Mutating a minibinder against a bacterial archease

The target is an archease domain-containing protein from bacteria. Its binding site spans a helical surface, neighbouring strands and the loops around them. The binder is an 80-residue minibinder that meets this site mainly with its first helix.

Target sequence: MDYRIFDHTADLGVEVTGASLEELYAGAALTLFDLLTDLSSVRAGGVREIVVSGEDPADLLVNFLREILYAWNGDGFLLKSCLVREVSPMRLKALLRGETYDPARHRIKQEIKAVTYHQAAVEKTAAGWRARVVFDV

Starting binder sequence: SERELRRALKEAMHYLRSFIFKANRYRRAGDYEGFREWYRYAKFYANAVKKLGKYAPAFKKRVERLVKAFRELERKYRAQ

A model of the two together, with the target as the first chain:
């Protein structure tokens, strides 16, 4: 995954790139959890499958990241790896692997309250795809 | 505008859903100080969702389900 932080005042903005939409969405999900915790501390234990819809690629991105954030907030699920499949402009299916938060092994680097629509974008580029999303922290 | 209202409502619903989940996680863990804190945030956004939902009838069912989920959280808060 490749990302950079572009806004770090009251919110946390990221720009993510990928060679395909599948890689872009998967990279965005991994970016969220690398900001939240240390990905290297997370083991690929449990698996869950999700299907997500949106009105356009940016709305789909926001809805996808929100679903994974709900799993963290509700169950303490920490994402380790993500396989995004069956991607269209308005739908994706993802296989999520990770584990439940263990305070003896995991450190939370950044509380993330929300995935916002602020500056949310998904754009095709010469090299593939680029996304922007802003998190409320 | 209608687009701005839709986005504001969806965002308020996202906050409310997130905070209901968080509050319940703290409650199940027995951390009642954390439960109280996240319940208060959830209550604020429940009020926002109710207000904005009045102007967005296309979201009626989603708003009703989420407000119902908040009322269940509220019942647990008052029972402690």
């Amino acid at each position: 995954m490749d990302y950079r932080i572009f806004d770090h005042t009251a919110d946390l903005g990221v720009e993510v790139t990928g060679a395909s939409l599948e890689e872009l969405y998967a990279g965005a999900a991994l970016t969220l959890f690398d900001l939240l915790t240390d990905l290297s501390s997370v083991r690929a234990g449990g698996v869950r499958e999700i299907v997500v819809s949106g009105e356009d690629p940016a709305d789909l991105l926001v809805n996808f990241l929100r679903e994974i954030l709900y799993a963290w907030n509700g169950d303490g699920f920490l994402l380790k790896s993500c396989l995004v499949r069956e991607v269209s402009p308005m739908r994706l299916k993802a296989l999520l692997r990770g584990e439940t938060y263990d305070p003896a092994r995991h450190r939370i680097k950044q509380e993330i309250k929300a995935v916002t629509y602020h500056q949310a974008a998904v754009e095709k580029t010469a090299a593939g795809w680029r996304a922007r999303v802003v998190f409320d922290v | 505008s209608e687009r701005e209202l839709r986005r504001a409502l969806k965002e308020a619903m996202h906050y409310l859903r997130s905070f209901i989940f968080k509050a319940n996680r703290y409650r199940r863990a027995g951390d009642y100080e954390g439960f109280r804190e996240w319940y208060r945030y959830a209550k604020f956004y429940a009020n926002a969702v109710k207000k904005l939902g009045k102007y967005a009838p296309a979201f009626k069912k989603r708003v009703e389900r989420l407000v119902k989920a908040f009322r269940e959280l509220e019942r647990k808060y008052r029972a402690q």

At the start, binder R6, R7, K10 and E11 face the part of the target around E55, D59, R66 and Y117. Binder H14, Y15, R17 and F21 cover target E67, Y70, A114 and D136, while binder K22, R25 and R28 reach target E111 and the stretch from W72 to G76.

All structures and binding outcomes here are computed, and none is measured. Each trial mutates the template, meaning the highest-ranking design up to that point, and is compared with it.

Trial 1. K10A/H14Y is predicted to bind more weakly. Binder K10 forms a salt bridge with target D59 and both hydrogen-bonds to and rests against target Y117, and alanine is too short to do the same. Tyrosine at 14 keeps the histidine's contacts with target R66, Y70, A114 and the V115 backbone, but drops its hydrogen bond to Y70. Either mutation could be responsible, and neither is kept.

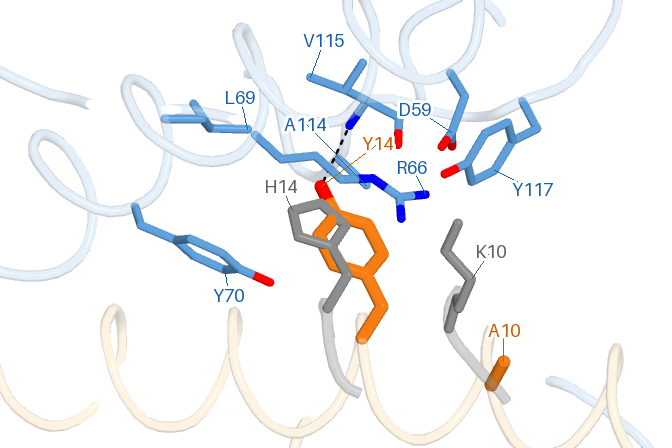
K10A/H14Y near target D59, R66, Y70 and Y117, with old side chains in gray, new ones in orange and target residues in blue. These views use one predicted model apiece and draw its polar contacts as dashes; the text counts only contacts that most of the models share.

Trial 2. K51R leaves computed binding about the same. Position 51 lies on the binder's second helix, where neither lysine nor arginine makes lasting contact with the target. Exchanging positive side chains away from the interface probably matters little, and the template stays.

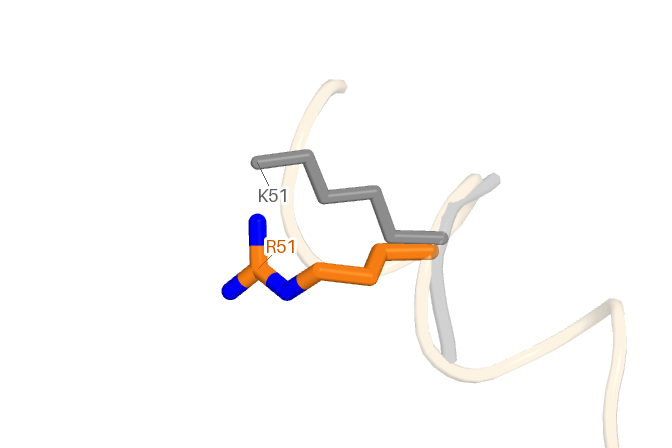
K51R, with no target residue near enough to be drawn.

Trial 3. R7Y/R28E ranks about level with the template. Tyrosine at 7 lies against target Y117, as the arginine does, and adds a hydrogen bond to target E55. Glutamate at 28 gives up the arginine's hydrogen bond to the target G74 backbone. The gain and loss may cancel, or both may be minor. The pair is not adopted.

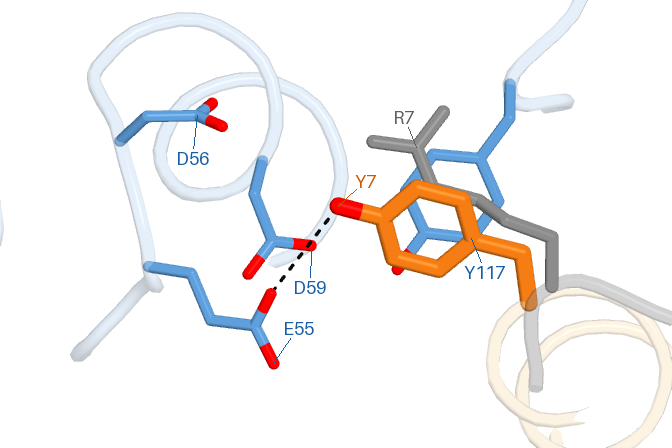
R7Y beside target E55, D56, D59 and Y117.

Trial 4. With E11F, computed binding goes down sharply. Binder E11 pairs with target R66, touches T116 and hydrogen-bonds to the Y117 backbone. The mutant cannot be placed reliably on the target, so its contacts are unknown. The likely cause is that a bulky, uncharged ring replaces the negative partner of R66. The template keeps E11.

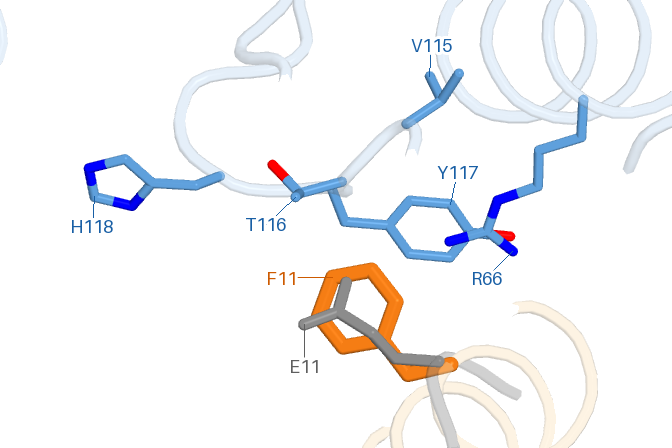
E11F among target R66, T116, Y117 and H118.

Trial 5. R6V/R7K is expected to bind about as well as the template. Valine removes the salt bridge from binder R6 to target E55, and lysine at 7 only grazes target Y117. These contacts near the start of the helix therefore seem to contribute little. The template is unchanged.

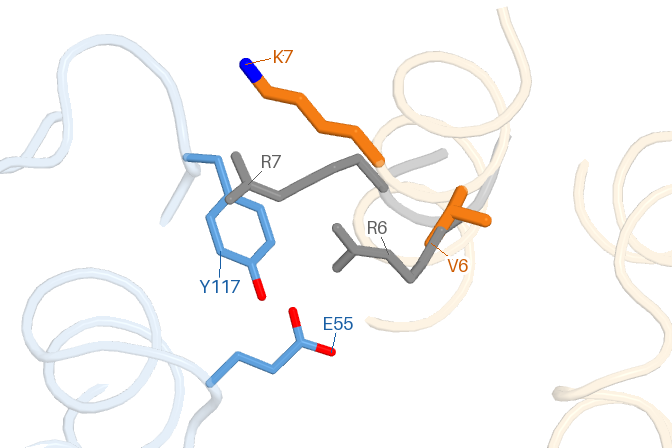
R6V/R7K with target E55 and Y117.

Trial 6. R7E/R17Y ranks far lower, and its docking is too uncertain to interpret. In the template, binder R7 lies against target Y117, while R17 pairs with target E67 and leans on Y70. The mutations remove positive charge from a binder facing an acidic surface, which may explain the drop, but their shares cannot be separated. Both are discarded.

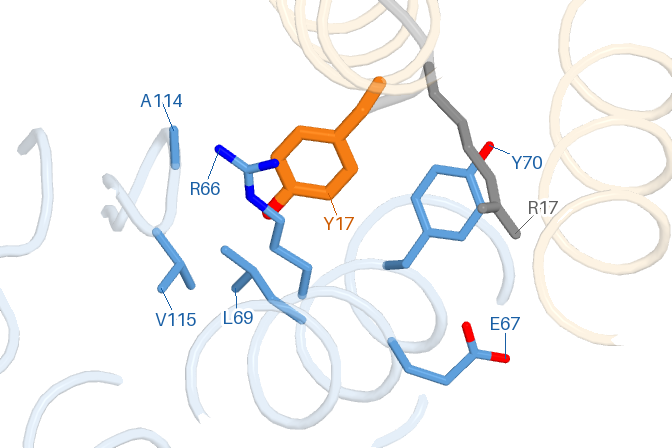
R17Y near target R66, E67 and Y70.

Trial 7. E11D/R25T makes no appreciable difference to computed binding. The shorter aspartate still pairs with target R66, although it no longer reaches T116 or the Y117 backbone. Threonine at 25 loses the arginine's contacts with target W72 and G76. Set beside trial 4, this suggests that charge is the main requirement at position 11. The template stays.

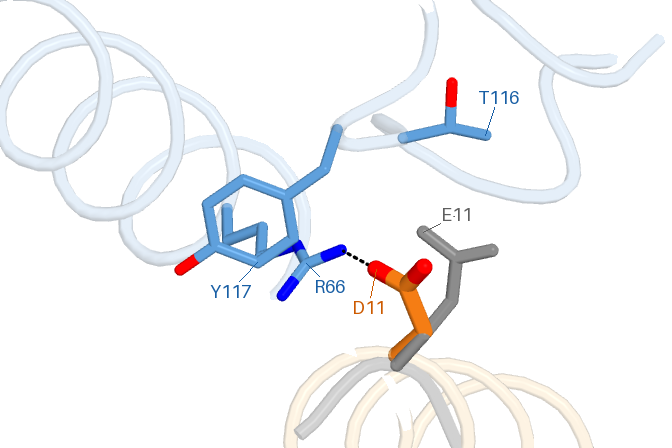
E11D next to target R66, T116 and Y117.

Trial 8. K10H is expected to be a weaker binder. Histidine only brushes target R66 and Y117, replacing neither the lysine's salt bridge to target D59 nor its hydrogen bond to Y117. This single mutation agrees with trial 1 in suggesting that position 10 needs a long, positive side chain. K10 is retained.

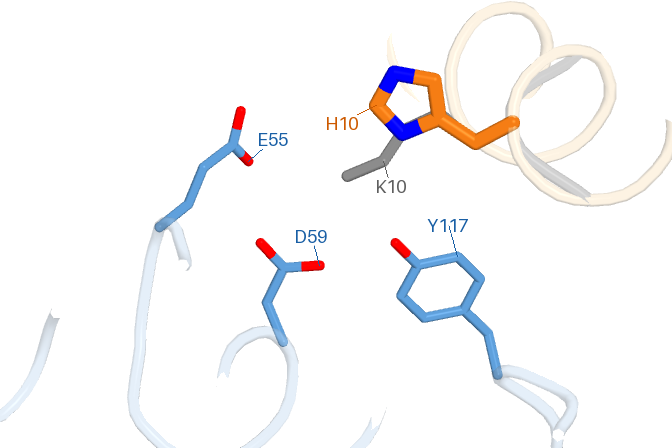
K10H with target E55, D59 and Y117.

Trial 9. K10H/K22P also ranks lower, and the model gives no dependable binding position. Besides the loss of binder K10, proline removes the salt bridge from K22 to target E111 and may distort the helix. K10H lowers the ranking by itself, so the proline's contribution is unclear. The pair is dropped.

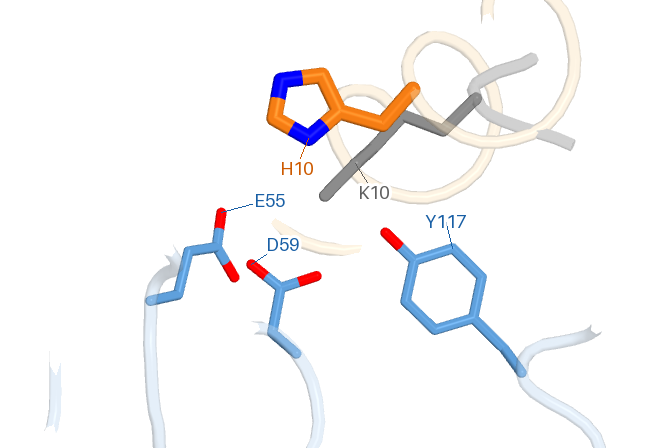
K10H in the double mutant, shown with target E55, D59 and Y117.

Trial 10. R17S/F21I is predicted to bind much more weakly, with no trustworthy arrangement of the complex. Serine cannot copy the salt bridge from binder R17 to target E67, and isoleucine lacks the flat ring that F21 lays over target Y70, N73 and G74. Both original residues touch Y70, so uncovering it is a plausible cost. Neither mutation is kept.

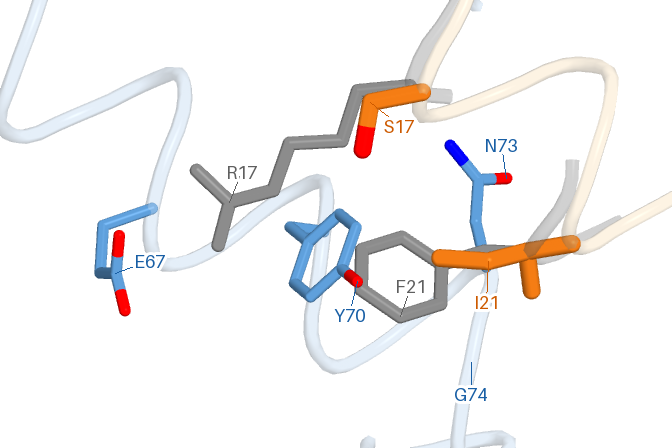
R17S/F21I facing target E67, Y70, N73 and G74.

Trial 11. S18G/R25L is predicted to bind more tightly. Binder S18 only skims target Y70, N73 and K113, and glycine retains just a faint touch on N73. Leucine at 25 loses the arginine's contacts with target W72 and G76. The binder's R17 salt bridge to target E67 and its F21 contact with target Y70 also disappear, so the contacts do not explain the gain. The double mutant becomes the template.

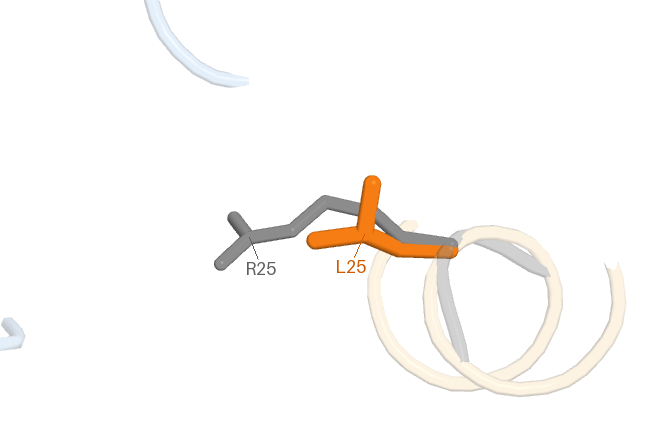
R25L, with the old binder overlaid on the new pose and no target residue close enough to draw.

Trial 12. E11M/K22M is expected to be a far weaker binder, and its placement is unreliable. Uncharged methionines cannot form the salt bridges from binder E11 to target R66 and from binder K22 to target E111. Trial 4 makes position 11 the likelier cause, although K22M may contribute. The template stays.

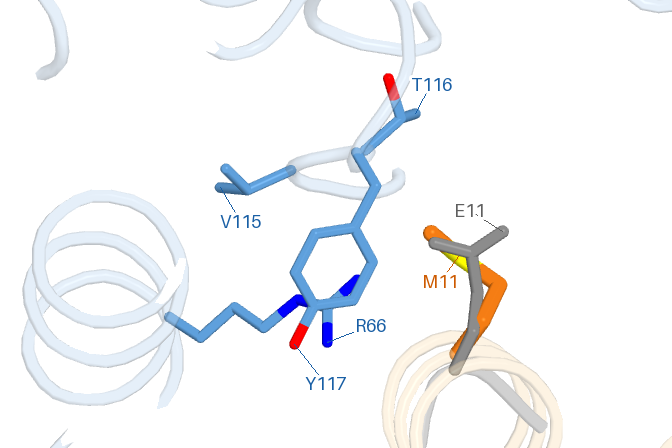
E11M beside target R66, V115, T116 and Y117.

Trial 13. With L25R, computed binding goes up. Where leucine stays clear of the target, arginine hydrogen-bonds to the target W72 backbone and lies along W72, N73, G74 and G76. The contacts from binder R17 to target E67 and binder F21 to target Y70 return. This new template differs from the start only by S18G, so glycine earns the credit for the net gain, perhaps by letting the helix sit closer.

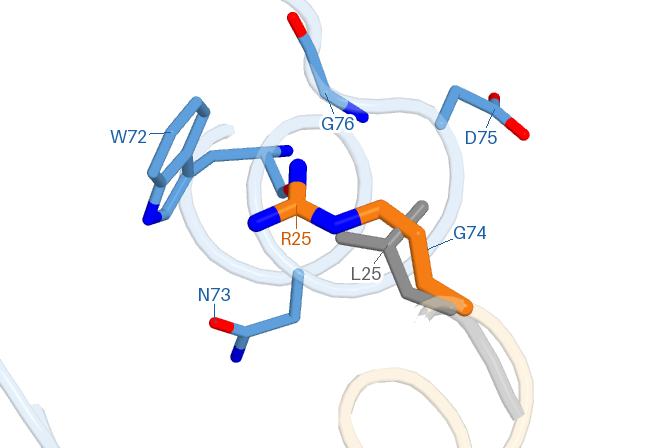
L25R against target W72, N73, G74 and G76, with the old binder overlaid on the new pose.

Trial 14. Y15R/F21Y ranks far higher. Arginine at 15 still touches target A114, and replaces the tyrosine's hydrogen bond to target D136 with a salt bridge. Tyrosine at 21 covers target Y70, N73 and G74 just as phenylalanine does. The new charge pair is the more visible explanation, but neither mutation is tested alone. Both enter the template.

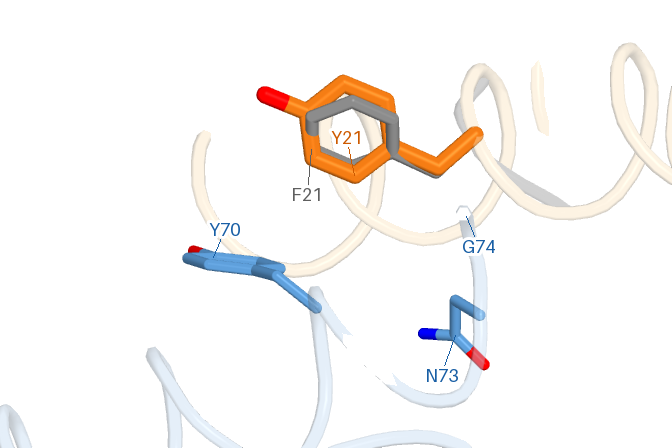
F21Y over target Y70, N73 and G74.

Trial 15. E11D ranks about the same as the template. Aspartate again holds the salt bridge to target R66 while letting go of T116 and Y117, and binder Y41 gains a hydrogen bond to target K113. The result supports the inference that charge matters more than length here. E11 remains.

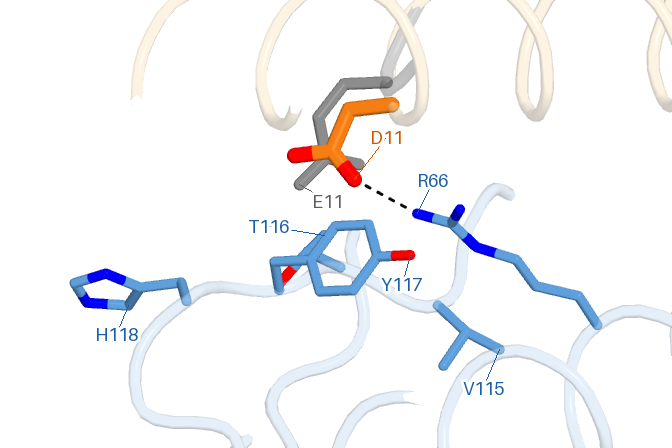
E11D with target R66, T116, Y117 and H118.

Trial 16. For G18Q/Y41N, computed binding goes down steeply. Glutamine presses against target L69 and Y70 and hydrogen-bonds to N73, where glycine makes hardly any contact. However, binder R17 loses its salt bridge to target E67, and binder K22 and R25 lose contact with target N73 and the bulk of W72, respectively. Asparagine at 41, on the second helix, also gives up the tyrosine's contact with target K113. Crowding at 18 or the loss at 41 could be responsible, and the pair is rejected.

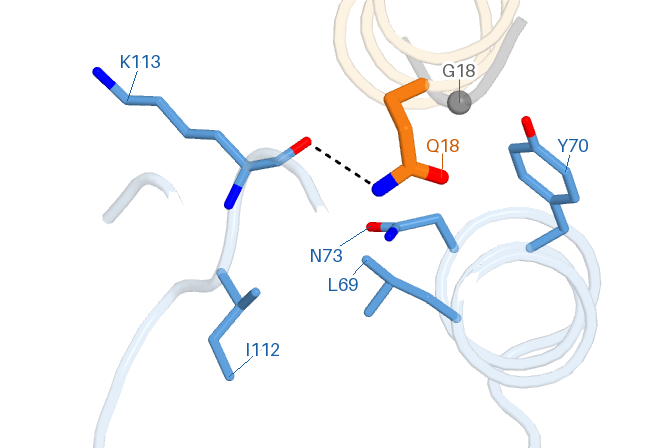
G18Q near target L69, Y70, N73 and K113.

Trial 17. G18D is predicted to bind far more weakly. Aspartate contacts target Y70 and N73 and hydrogen-bonds to N73, but binder H14 loses its hold on Y70 and binder E11 no longer lies against target Y117. A side chain here seems to disturb its neighbours, and burying a charge may add to the cost. New contacts do not guarantee a higher rank. G18 is retained.

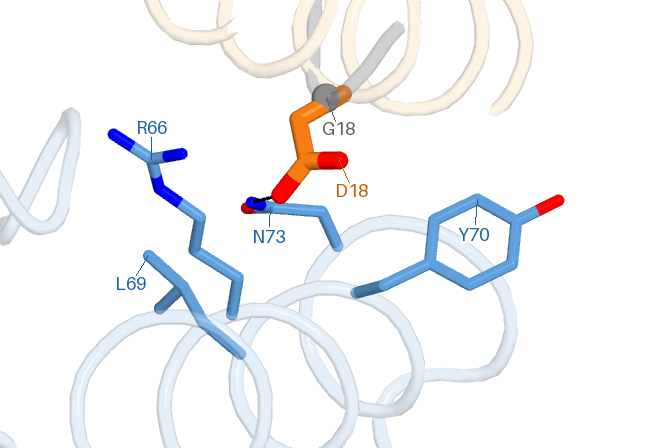
G18D among target R66, L69, Y70 and N73.

Trial 18. K51R leaves the ranking essentially unchanged. As in trial 2, neither residue engages the target. The salt bridge from binder R6 to target E55 lapses without evident cost, consistent with trial 5. The template stays.

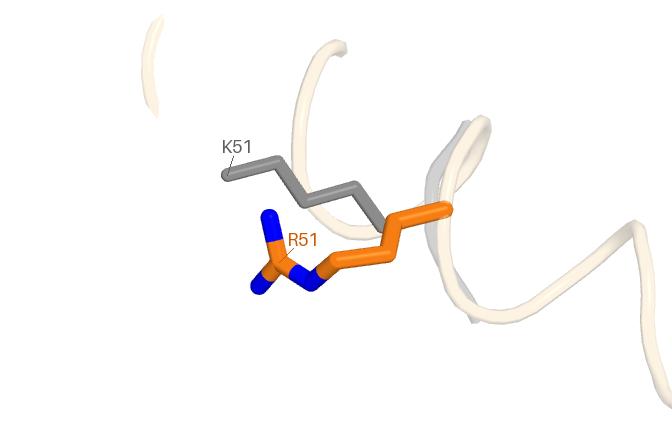
K51R, with no target residue close enough to appear.

Trial 19. R7L/R25Y is expected to be an equally strong binder, or nearly so. Leucine takes over the contact of binder R7 with target Y117. Tyrosine at 25 loses the arginine's hydrogen bonds to the target W72 and N73 backbone, but rests on D75 and G76, which may compensate. The mutations are not carried forward.

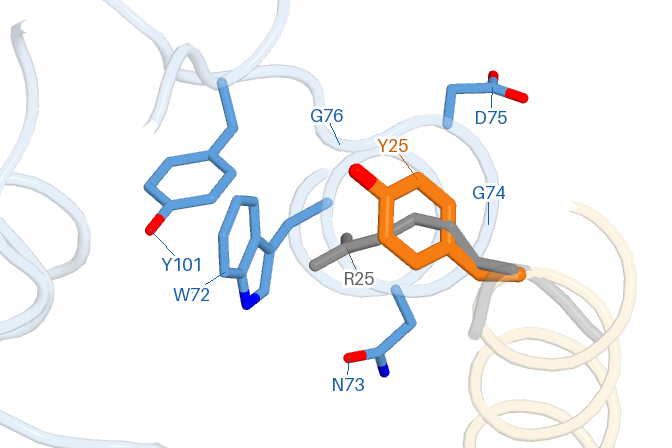
R25Y beside target W72, N73, D75 and G76.

The best design overall is the template from trial 14, which carries Y15R/S18G/F21Y. It ranks far higher than the start, and its interface is predicted with confidence.

Final binder sequence: SERELRRALKEAMHRLRGFIYKANRYRRAGDYEGFREWYRYAKFYANAVKKLGKYAPAFKKRVERLVKAFRELERKYRAQ

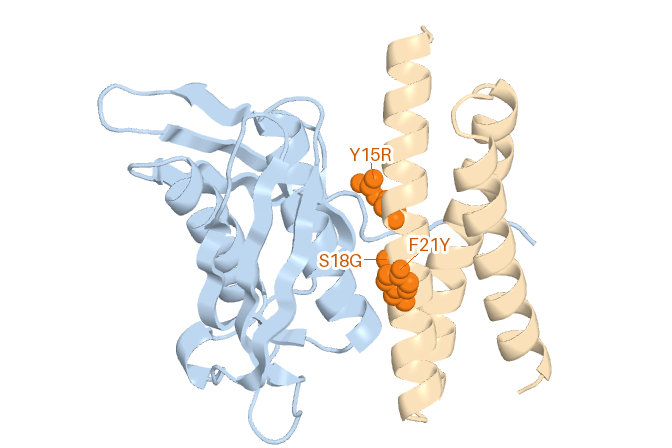
The whole final complex, with the target in pale blue, the binder in pale orange and the side chains that differ from the start as orange spheres.

The predictions favor an interface carried by the middle of the binder's first helix. Position 11 needs a negative partner for target R66, with glutamate and aspartate both serving. Position 10 prefers lysine, which in the final model holds target Y117 without the original salt bridge to D59. Position 18 does best as glycine, apparently leaving room for target Y70 and N73. Arginine at 15, facing target D136, and tyrosine at 21, over target Y70, are favored as a pair. H14 and R17 also contact target Y70 and are worth keeping, although the evidence for each comes only from double mutants.

The edges of the interface appear more forgiving. At 25, arginine outranks leucine, though designs carrying threonine or tyrosine hold level. Positions 6, 7, 28 and 51 accept several of the substitutions tried. The predictions argue against a hydrophobic residue at 11, a shorter side chain at 10, a larger one at 18, and probably the removal of positive charges that face the target's acidic residues.